Interviewer: The target is a bacterial DUF2442 domain-containing protein, with this sequence: MLHVTFASHLGGHRLHLCFNDGTAGDIDLATNLDGPIFEPLRNVEYFANFDLSGPTLEWPNGADFAPEYLRDLVLDSASVTHADG

The starting binder is an antibody Fv, its heavy chain (HC) and light chain (LC) each numbered sequentially: VH: QVQLVQSGGEVKKPGASVKVSCKASGYTSNPKGFSWVRQAPGQGLEWMGWINRKNGKTNYEQKFQGRVTMTTDTSTGTAYMELRSLTSDDTAVYYCARAEVTREEENTLQIMDVWGQGTTVTVSS VL: DIQLTQSPDSLAVSLGERATINCKSSQSLYDPEYEMNPLAWYQQKPGQPPKLLIYWASTRFSGVPDRFSGSGSGTDFTLTISSLQAEDVAVYYCQQSYSLPLTFGGGTKVDIK

This is the structural model for those sequences.
């Protein structure tokens, strides 16, 4: 039931995401692109060509991420941001 | 990192046309669409219309219908807004904005998350 | 067309104090399909383009400080700056994307008292 409701490309491999539970924030996926299906996403132009037709981010080659995984990344980034501040 | 870069300012005479360009820089962009917003000196923001980048569908605010044409060049990622039959009332800063939508076919529920620097158009006799 | 009326037209607030800006819509902006209100808030400093602060009434965009918050539903919306900073001196606009044409409020100028 969790799904991504909005995604905005911020440059590089960074995204701003919003979820249907009201969670929102920024992530950087640069270090989360391991594996053959994610290899094309290392190219930023390809990465920027995501779509939100289903419950999560999807790329032309069928790569996606679980909504829960993405939300965990958002929440972890907020924690790191506070620690730096 | 994500930027929209607009063409430079222009001075026009009444009756002329102006065409403003707007390009996403770098690896920034597969935007769903572009909105155009203008701001006359000392005034608020006025939405002019938008264009869906993938299908070229446009929606214009009624006061501009017949005078405005919005287009995109999908090969370069550049959006264009042409305003014809200029009068002094068209003197303004013209902004493009990346318009992100929940569904690709939607023309409402837009979120204008990235804005260009603006293009000043001055119409004087 | 949906009219958005902002109040006040201007306000002066002491550094560190709360600023409150209201936006009233001529009709409800609640979208029952998406269960949200497509109302955004923008900040504009002199000589700069507008900058997105809040979308869908209450969600902060990337990089927007926690002191900015949005609230409201239906016809009445509020932007709150919980502790005004010097860099917050700007004009603030609400904007609806519920229906075409998209429309903006008239703006609220915020200054330091």

How does it sit?

Designer: It lies against the target's strands. LC Y55, W56, F61 and S62, in and beside CDR-L2, cover a patch including target F6, H16 and C18. CDR-H3 meets target F6, S8 and H9, while CDR-H1 reaches target V44 and N49. All structures and binding outcomes here are computed, and none has been measured.

Interviewer: Framework residue LC Y55 lies against target F6, H16 and C18, hydrogen-bonding to H16. LC S62 touches target L10 and H16 and hydrogen-bonds to D26. Does LC Y55N + LC S62N push predicted affinity up or down?

Designer: Down, steeply, with no reliable pose. Asparagine probably cannot cover the surface that tyrosine's ring does, though either mutation could be responsible.

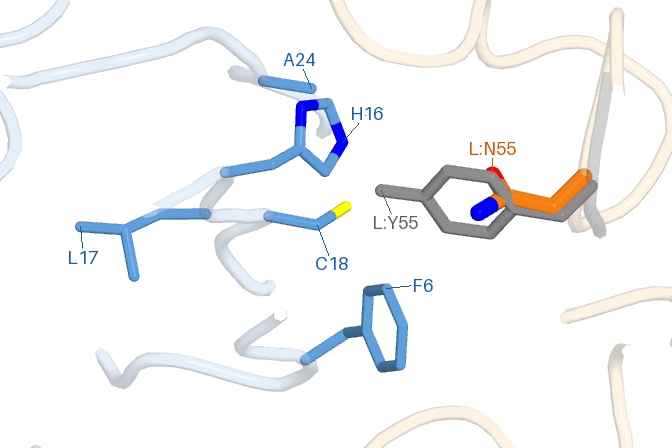
LC Y55N is overlaid on the starting pose near target F6, H16 and C18, with the old side chain gray, the new one orange and target residues blue. Each close-up shows one of several predicted models, with close polar atoms joined by dashes; the discussion ignores those that don't recur across predictions.

Interviewer: HC N30 hydrogen-bonds to target N49, and LC F61 rests on target S8 and H16. Is HC N30R + LC F61I better, worse or the same as the current lead, our starting design?

Designer: Much worse, by prediction, and its placement is uncertain. Arginine may be too long for the close polar contact, and isoleucine lacks a flat face for the histidine.

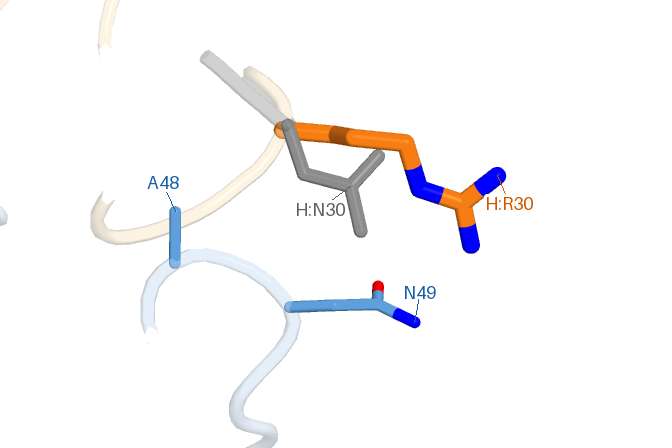
HC N30R is overlaid on the starting pose beside target A48 and N49.

Interviewer: HC Y27 touches target V44, and HC D113 hydrogen-bonds to target S8. Should I worry that HC Y27R + HC D113R might wreck binding?

Designer: Yes, binding is predicted to worsen greatly, and no clear pose emerges. Arginine cannot accept a hydrogen bond from serine as aspartate can, and it may suit the valine less than a ring does.

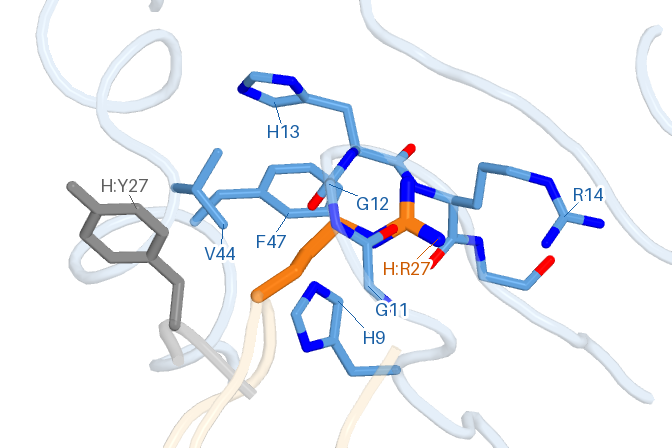
HC Y27R is overlaid on the starting pose near target H9, V44 and F47.

Interviewer: Does HC Y27G + LC S62R improve affinity? Those positions contact target V44 and target L10, H16 and D26, respectively.

Designer: No, predicted affinity drops sharply, without a dependable pose. Glycine removes the ring altogether. Arginine could in principle pair with target D26, but may not fit where serine does.

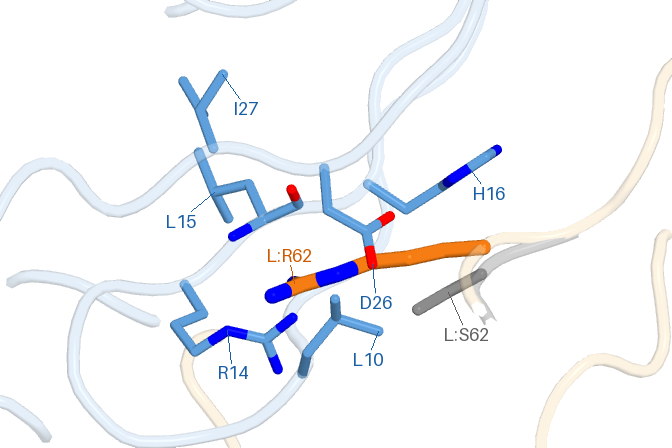
LC S62R is overlaid on the starting pose near target L10, H16 and D26.

Interviewer: HC R98 in CDR-H3 hydrogen-bonds to target S8 and the backbone of H9, while HC N30 holds target N49. Is HC N30L + HC R98S likely to be harmful?

Designer: Yes, the prediction is severe harm, with no settled pose. Leucine's side chain cannot hydrogen-bond, and serine is probably too short to reach arginine's partners.

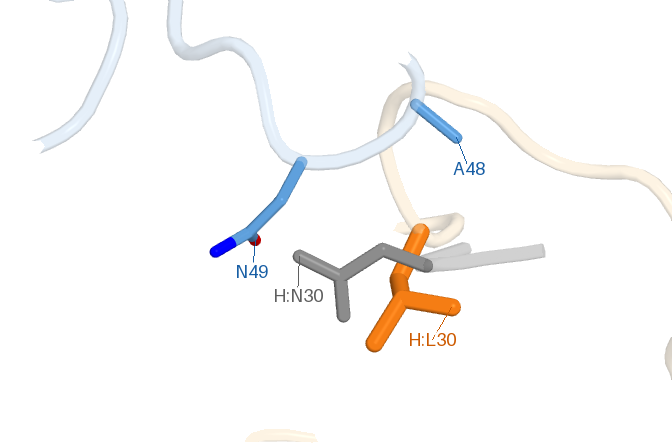
HC N30L is overlaid on the starting pose beside target A48 and N49.

Interviewer: LC F61 and LC S62 both touch target H16. Which way does LC F61A + LC S62N move affinity?

Designer: Far down, as modelled, and the complex is poorly defined. Alanine would leave a gap over target S8 and H16, while asparagine may not reproduce serine's bond to target D26.

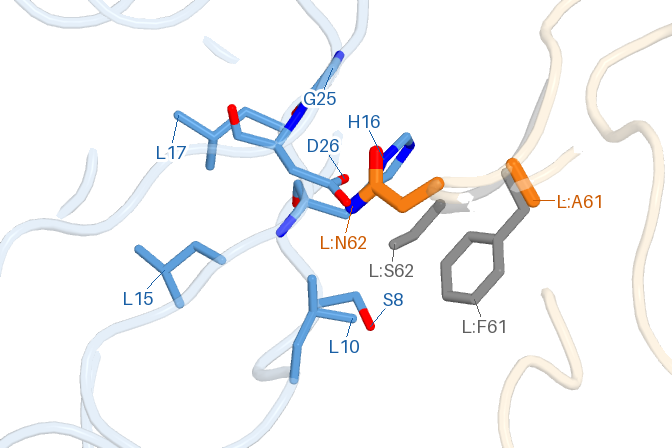
LC F61A + LC S62N is overlaid on the starting pose near target S8, L10, H16 and D26.

Interviewer: How does HC N30Y + LC S62A compare with the current lead? The old side chains hydrogen-bond to target N49 and D26, respectively.

Designer: It is predicted to be far worse, lacking a trustworthy pose. Tyrosine is much bulkier than asparagine, and alanine has no hydroxyl, so both bonds may go at once.

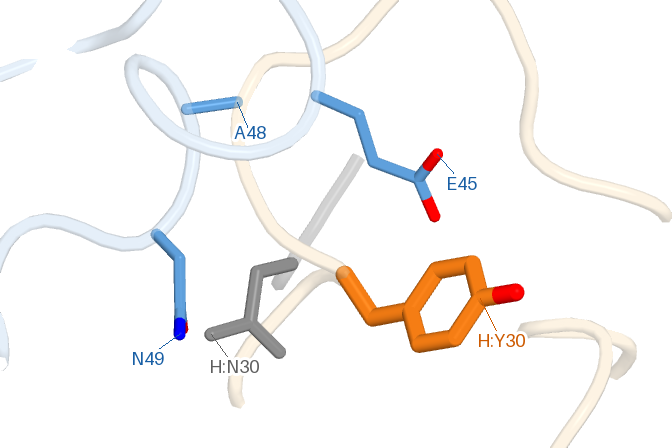
HC N30Y is overlaid on the starting pose near target E45, A48 and N49.

Interviewer: HC T102 only grazes target T5 and L52, and HC D113 bonds to target S8. Is HC T102K + HC D113K cause for worry?

Designer: Yes, computed binding falls heavily, and the pose is unresolved. Lysine, like arginine, replaces the acceptor at HC 113 with a positive charge. That is a plausible cause, but neither design tests it alone.

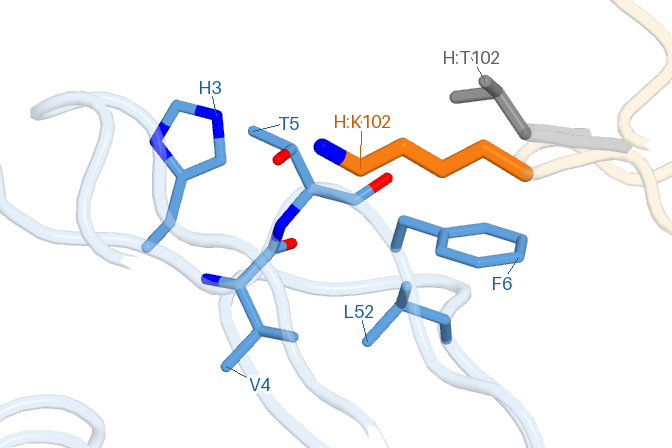
HC T102K is overlaid on the starting pose near target T5, F6 and L52.

Interviewer: HC I111 leans on target F6, and LC F61 on target S8 and H16. Does HC I111P + LC F61Y raise affinity?

Designer: No, predicted affinity drops. Proline still touches target F6, and tyrosine keeps the H16 contact while hydrogen-bonding to S8. However, HC N30 loses its bond to target N49. Proline may distort CDR-H3, or the added hydroxyl may nudge the fit.

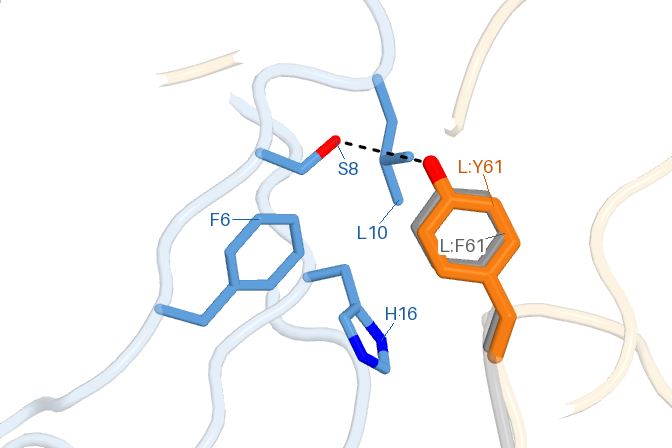
LC F61Y is shown with target F6, S8, L10 and H16.

Interviewer: HC E104 sits near the like charge of target D51, and LC F61 covers target S8 and H16. Would HC E104G + LC F61I do harm?

Designer: Yes, a great deal in the prediction, which finds no convincing pose. Any relief from charge repulsion may be outweighed by losing the ring or by glycine loosening the loop.

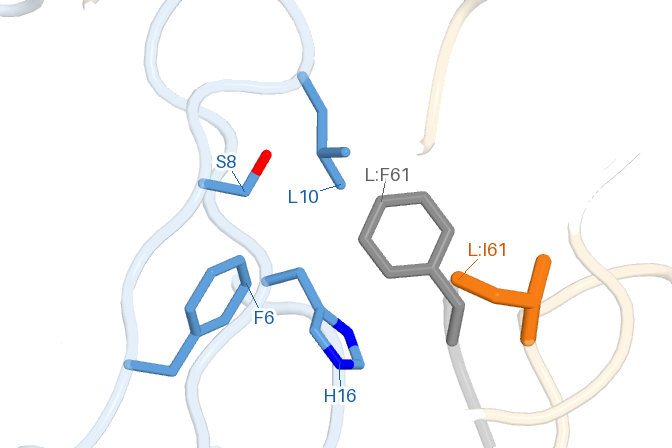
LC F61I is shown with target F6, S8, L10 and H16.

Interviewer: HC R98 bonds to target S8 and H9, and LC F61 also meets S8. Does HC R98Y + LC F61S send affinity up or down?

Designer: The prediction goes a long way down, leaving the docking unclear. Tyrosine is unlikely to reproduce arginine's hydrogen bonds, and serine offers little surface to target H16.

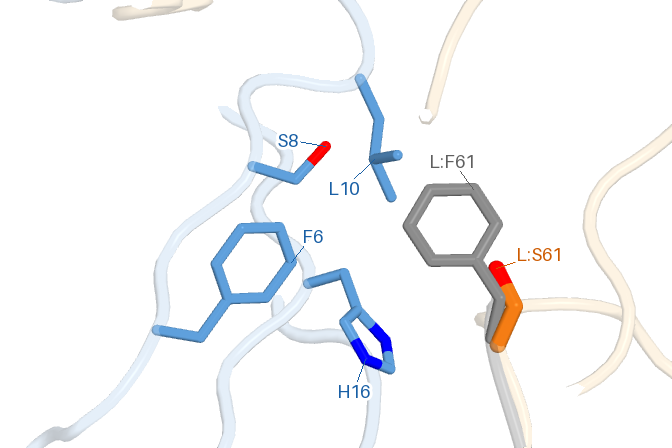
LC F61S is overlaid on the starting pose near target F6, S8, L10 and H16.

Interviewer: HC I111 contacts target F6, while LC T59 in CDR-L2 just brushes target C18 and A24. Is HC I111V + LC T59I better, worse or the same?

Designer: Better, by prediction, so both mutations enter the current lead. Valine preserves the target F6 contact, and isoleucine now sits firmly against target C18. A larger nonpolar side chain plausibly suits that cysteine, although the two mutations are not tested separately.

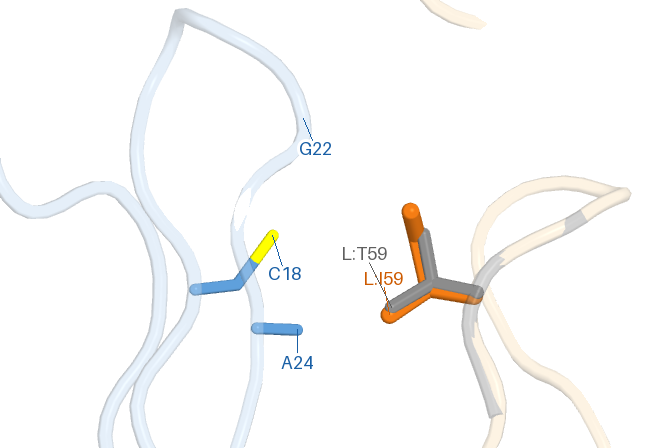
LC T59I is shown with target C18, G22 and A24.

Interviewer: LC I59 now meets target C18, and LC S62 still bonds to target D26. Should I be concerned about LC I59V + LC S62A?

Designer: Yes, binding is predicted to worsen. Valine still touches target C18 and alanine touches L10 and H16, but the D26 bond disappears. Elsewhere, HC K54 gains a salt bridge with target D51, and HC D113 and LC F61 contact target F6. These gains apparently cannot offset the missing hydroxyl, the smaller side chain at LC 59, or both.

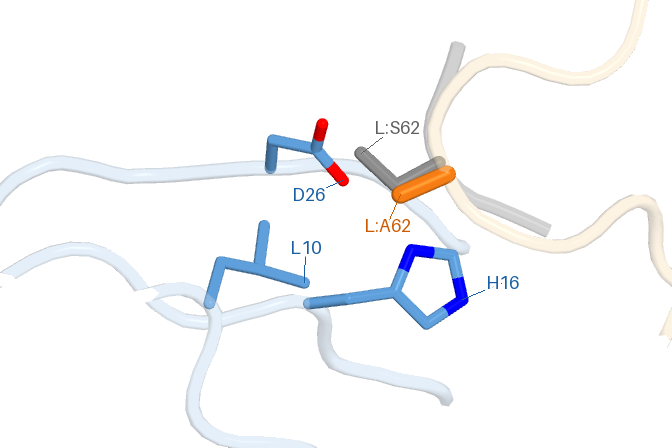
LC S62A is shown with target L10, H16 and D26.

Interviewer: LC Y55 spans target F6, H16 and C18, and LC I59 shares C18. Does LC Y55R + LC I59M improve affinity?

Designer: No, expected affinity falls sharply. Arginine keeps tyrosine's partners, including the bond to target H16, and methionine reaches target C18, G22 and A24, but the pose shifts. The contacts alone don't explain the loss. Perhaps a flexible, charged side chain fits this partly nonpolar patch less well than a ring.

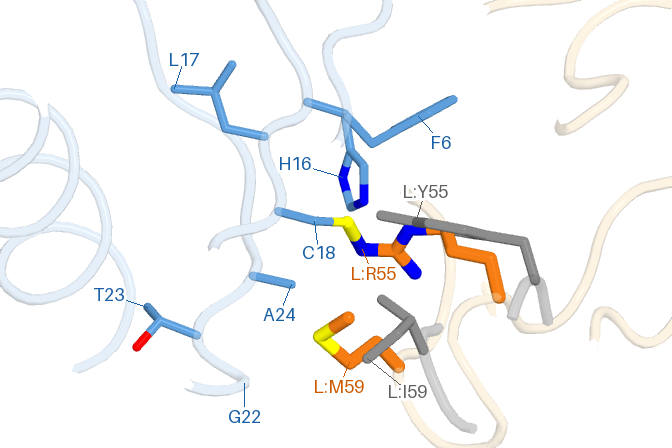
LC Y55R + LC I59M is shown with target F6, H16, C18, G22 and A24.

Interviewer: HC A99 and HC Q110, both in CDR-H3, have no consistent contact with the target. Is HC A99V + HC Q110L likely to hurt?

Designer: No, it is predicted to help, and both mutations join the current lead. Neither new side chain steadily touches the target, but HC K54 forms a salt bridge with target D51 and HC E100 gains contact with target S8. The more hydrophobic pair may steady the loop. The bridge also appears with LC I59V + LC S62A, so it is no guarantee of improvement.

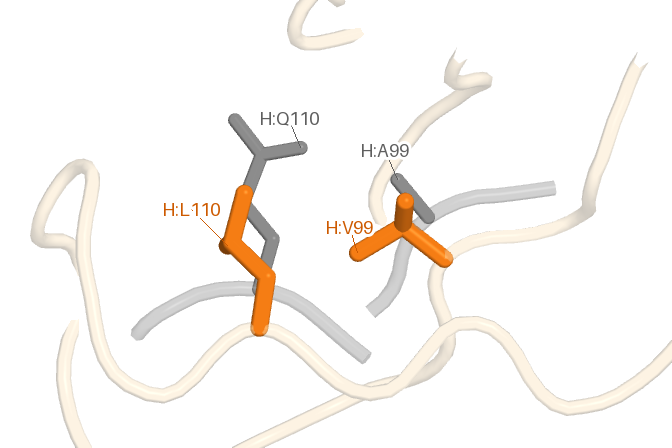
HC A99V + HC Q110L is shown, with no target residue close enough to draw.

Interviewer: HC V101 makes a backbone-to-backbone hydrogen bond with target A7 and nestles against target F50, D51 and L52. LC F61 covers target S8 and H16. Where does HC V101P + LC F61D take affinity?

Designer: Steeply down in the prediction, with no credible pose. Proline lacks a backbone NH and could disrupt the pairing with target A7, while aspartate puts a charge in place of the ring.

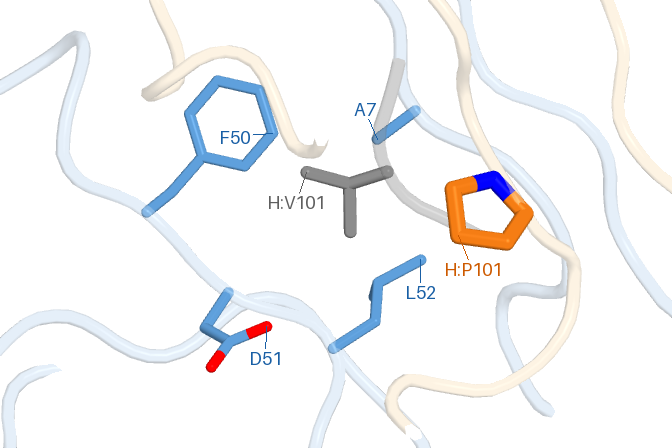
HC V101P is overlaid on the current lead's pose near target A7, F50, D51 and L52.

Interviewer: Which design comes out best overall?

Designer: The one carrying HC A99V + HC Q110L + HC I111V + LC T59I. It is predicted to bind far better than the start, with a confidently modelled interface: VH: QVQLVQSGGEVKKPGASVKVSCKASGYTSNPKGFSWVRQAPGQGLEWMGWINRKNGKTNYEQKFQGRVTMTTDTSTGTAYMELRSLTSDDTAVYYCARVEVTREEENTLLVMDVWGQGTTVTVSS VL: DIQLTQSPDSLAVSLGERATINCKSSQSLYDPEYEMNPLAWYQQKPGQPPKLLIYWASIRFSGVPDRFSGSGSGTDFTLTISSLQAEDVAVYYCQQSYSLPLTFGGGTKVDIK

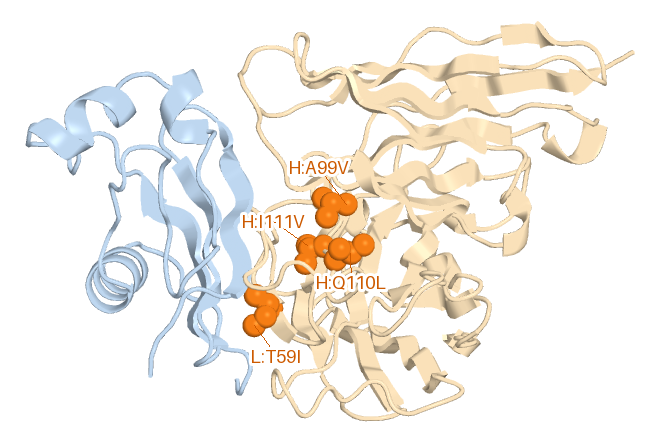
The final complex shows the target in pale blue, the binder in pale orange and side chains that differ from the start as orange spheres.

Interviewer: What does this target want from a binder?

Designer: The predictions favor aromatic LC Y55, W56 and F61 over the patch around target F6, H16 and C18, with nonpolar LC I59 against C18 and small LC S62 offering a hydroxyl to D26. They favor keeping the hydrogen bonds from HC R98 and D113 to target S8, from HC N30 to target N49, and from the HC V101 backbone to target A7. HC Y27, touching target H9 in the final model, stays aromatic, and positive HC K54 complements target D51. Within CDR-H3, they favor valine at HC 111 against target F6, with hydrophobic residues at HC 99 and 110.

They disfavor stripping out the rings, removing those hydrogen bonds, placing positive charge at HC 113 and putting proline at HC 101 or 111. Since every design pairs its mutations, each single-position preference remains an inference.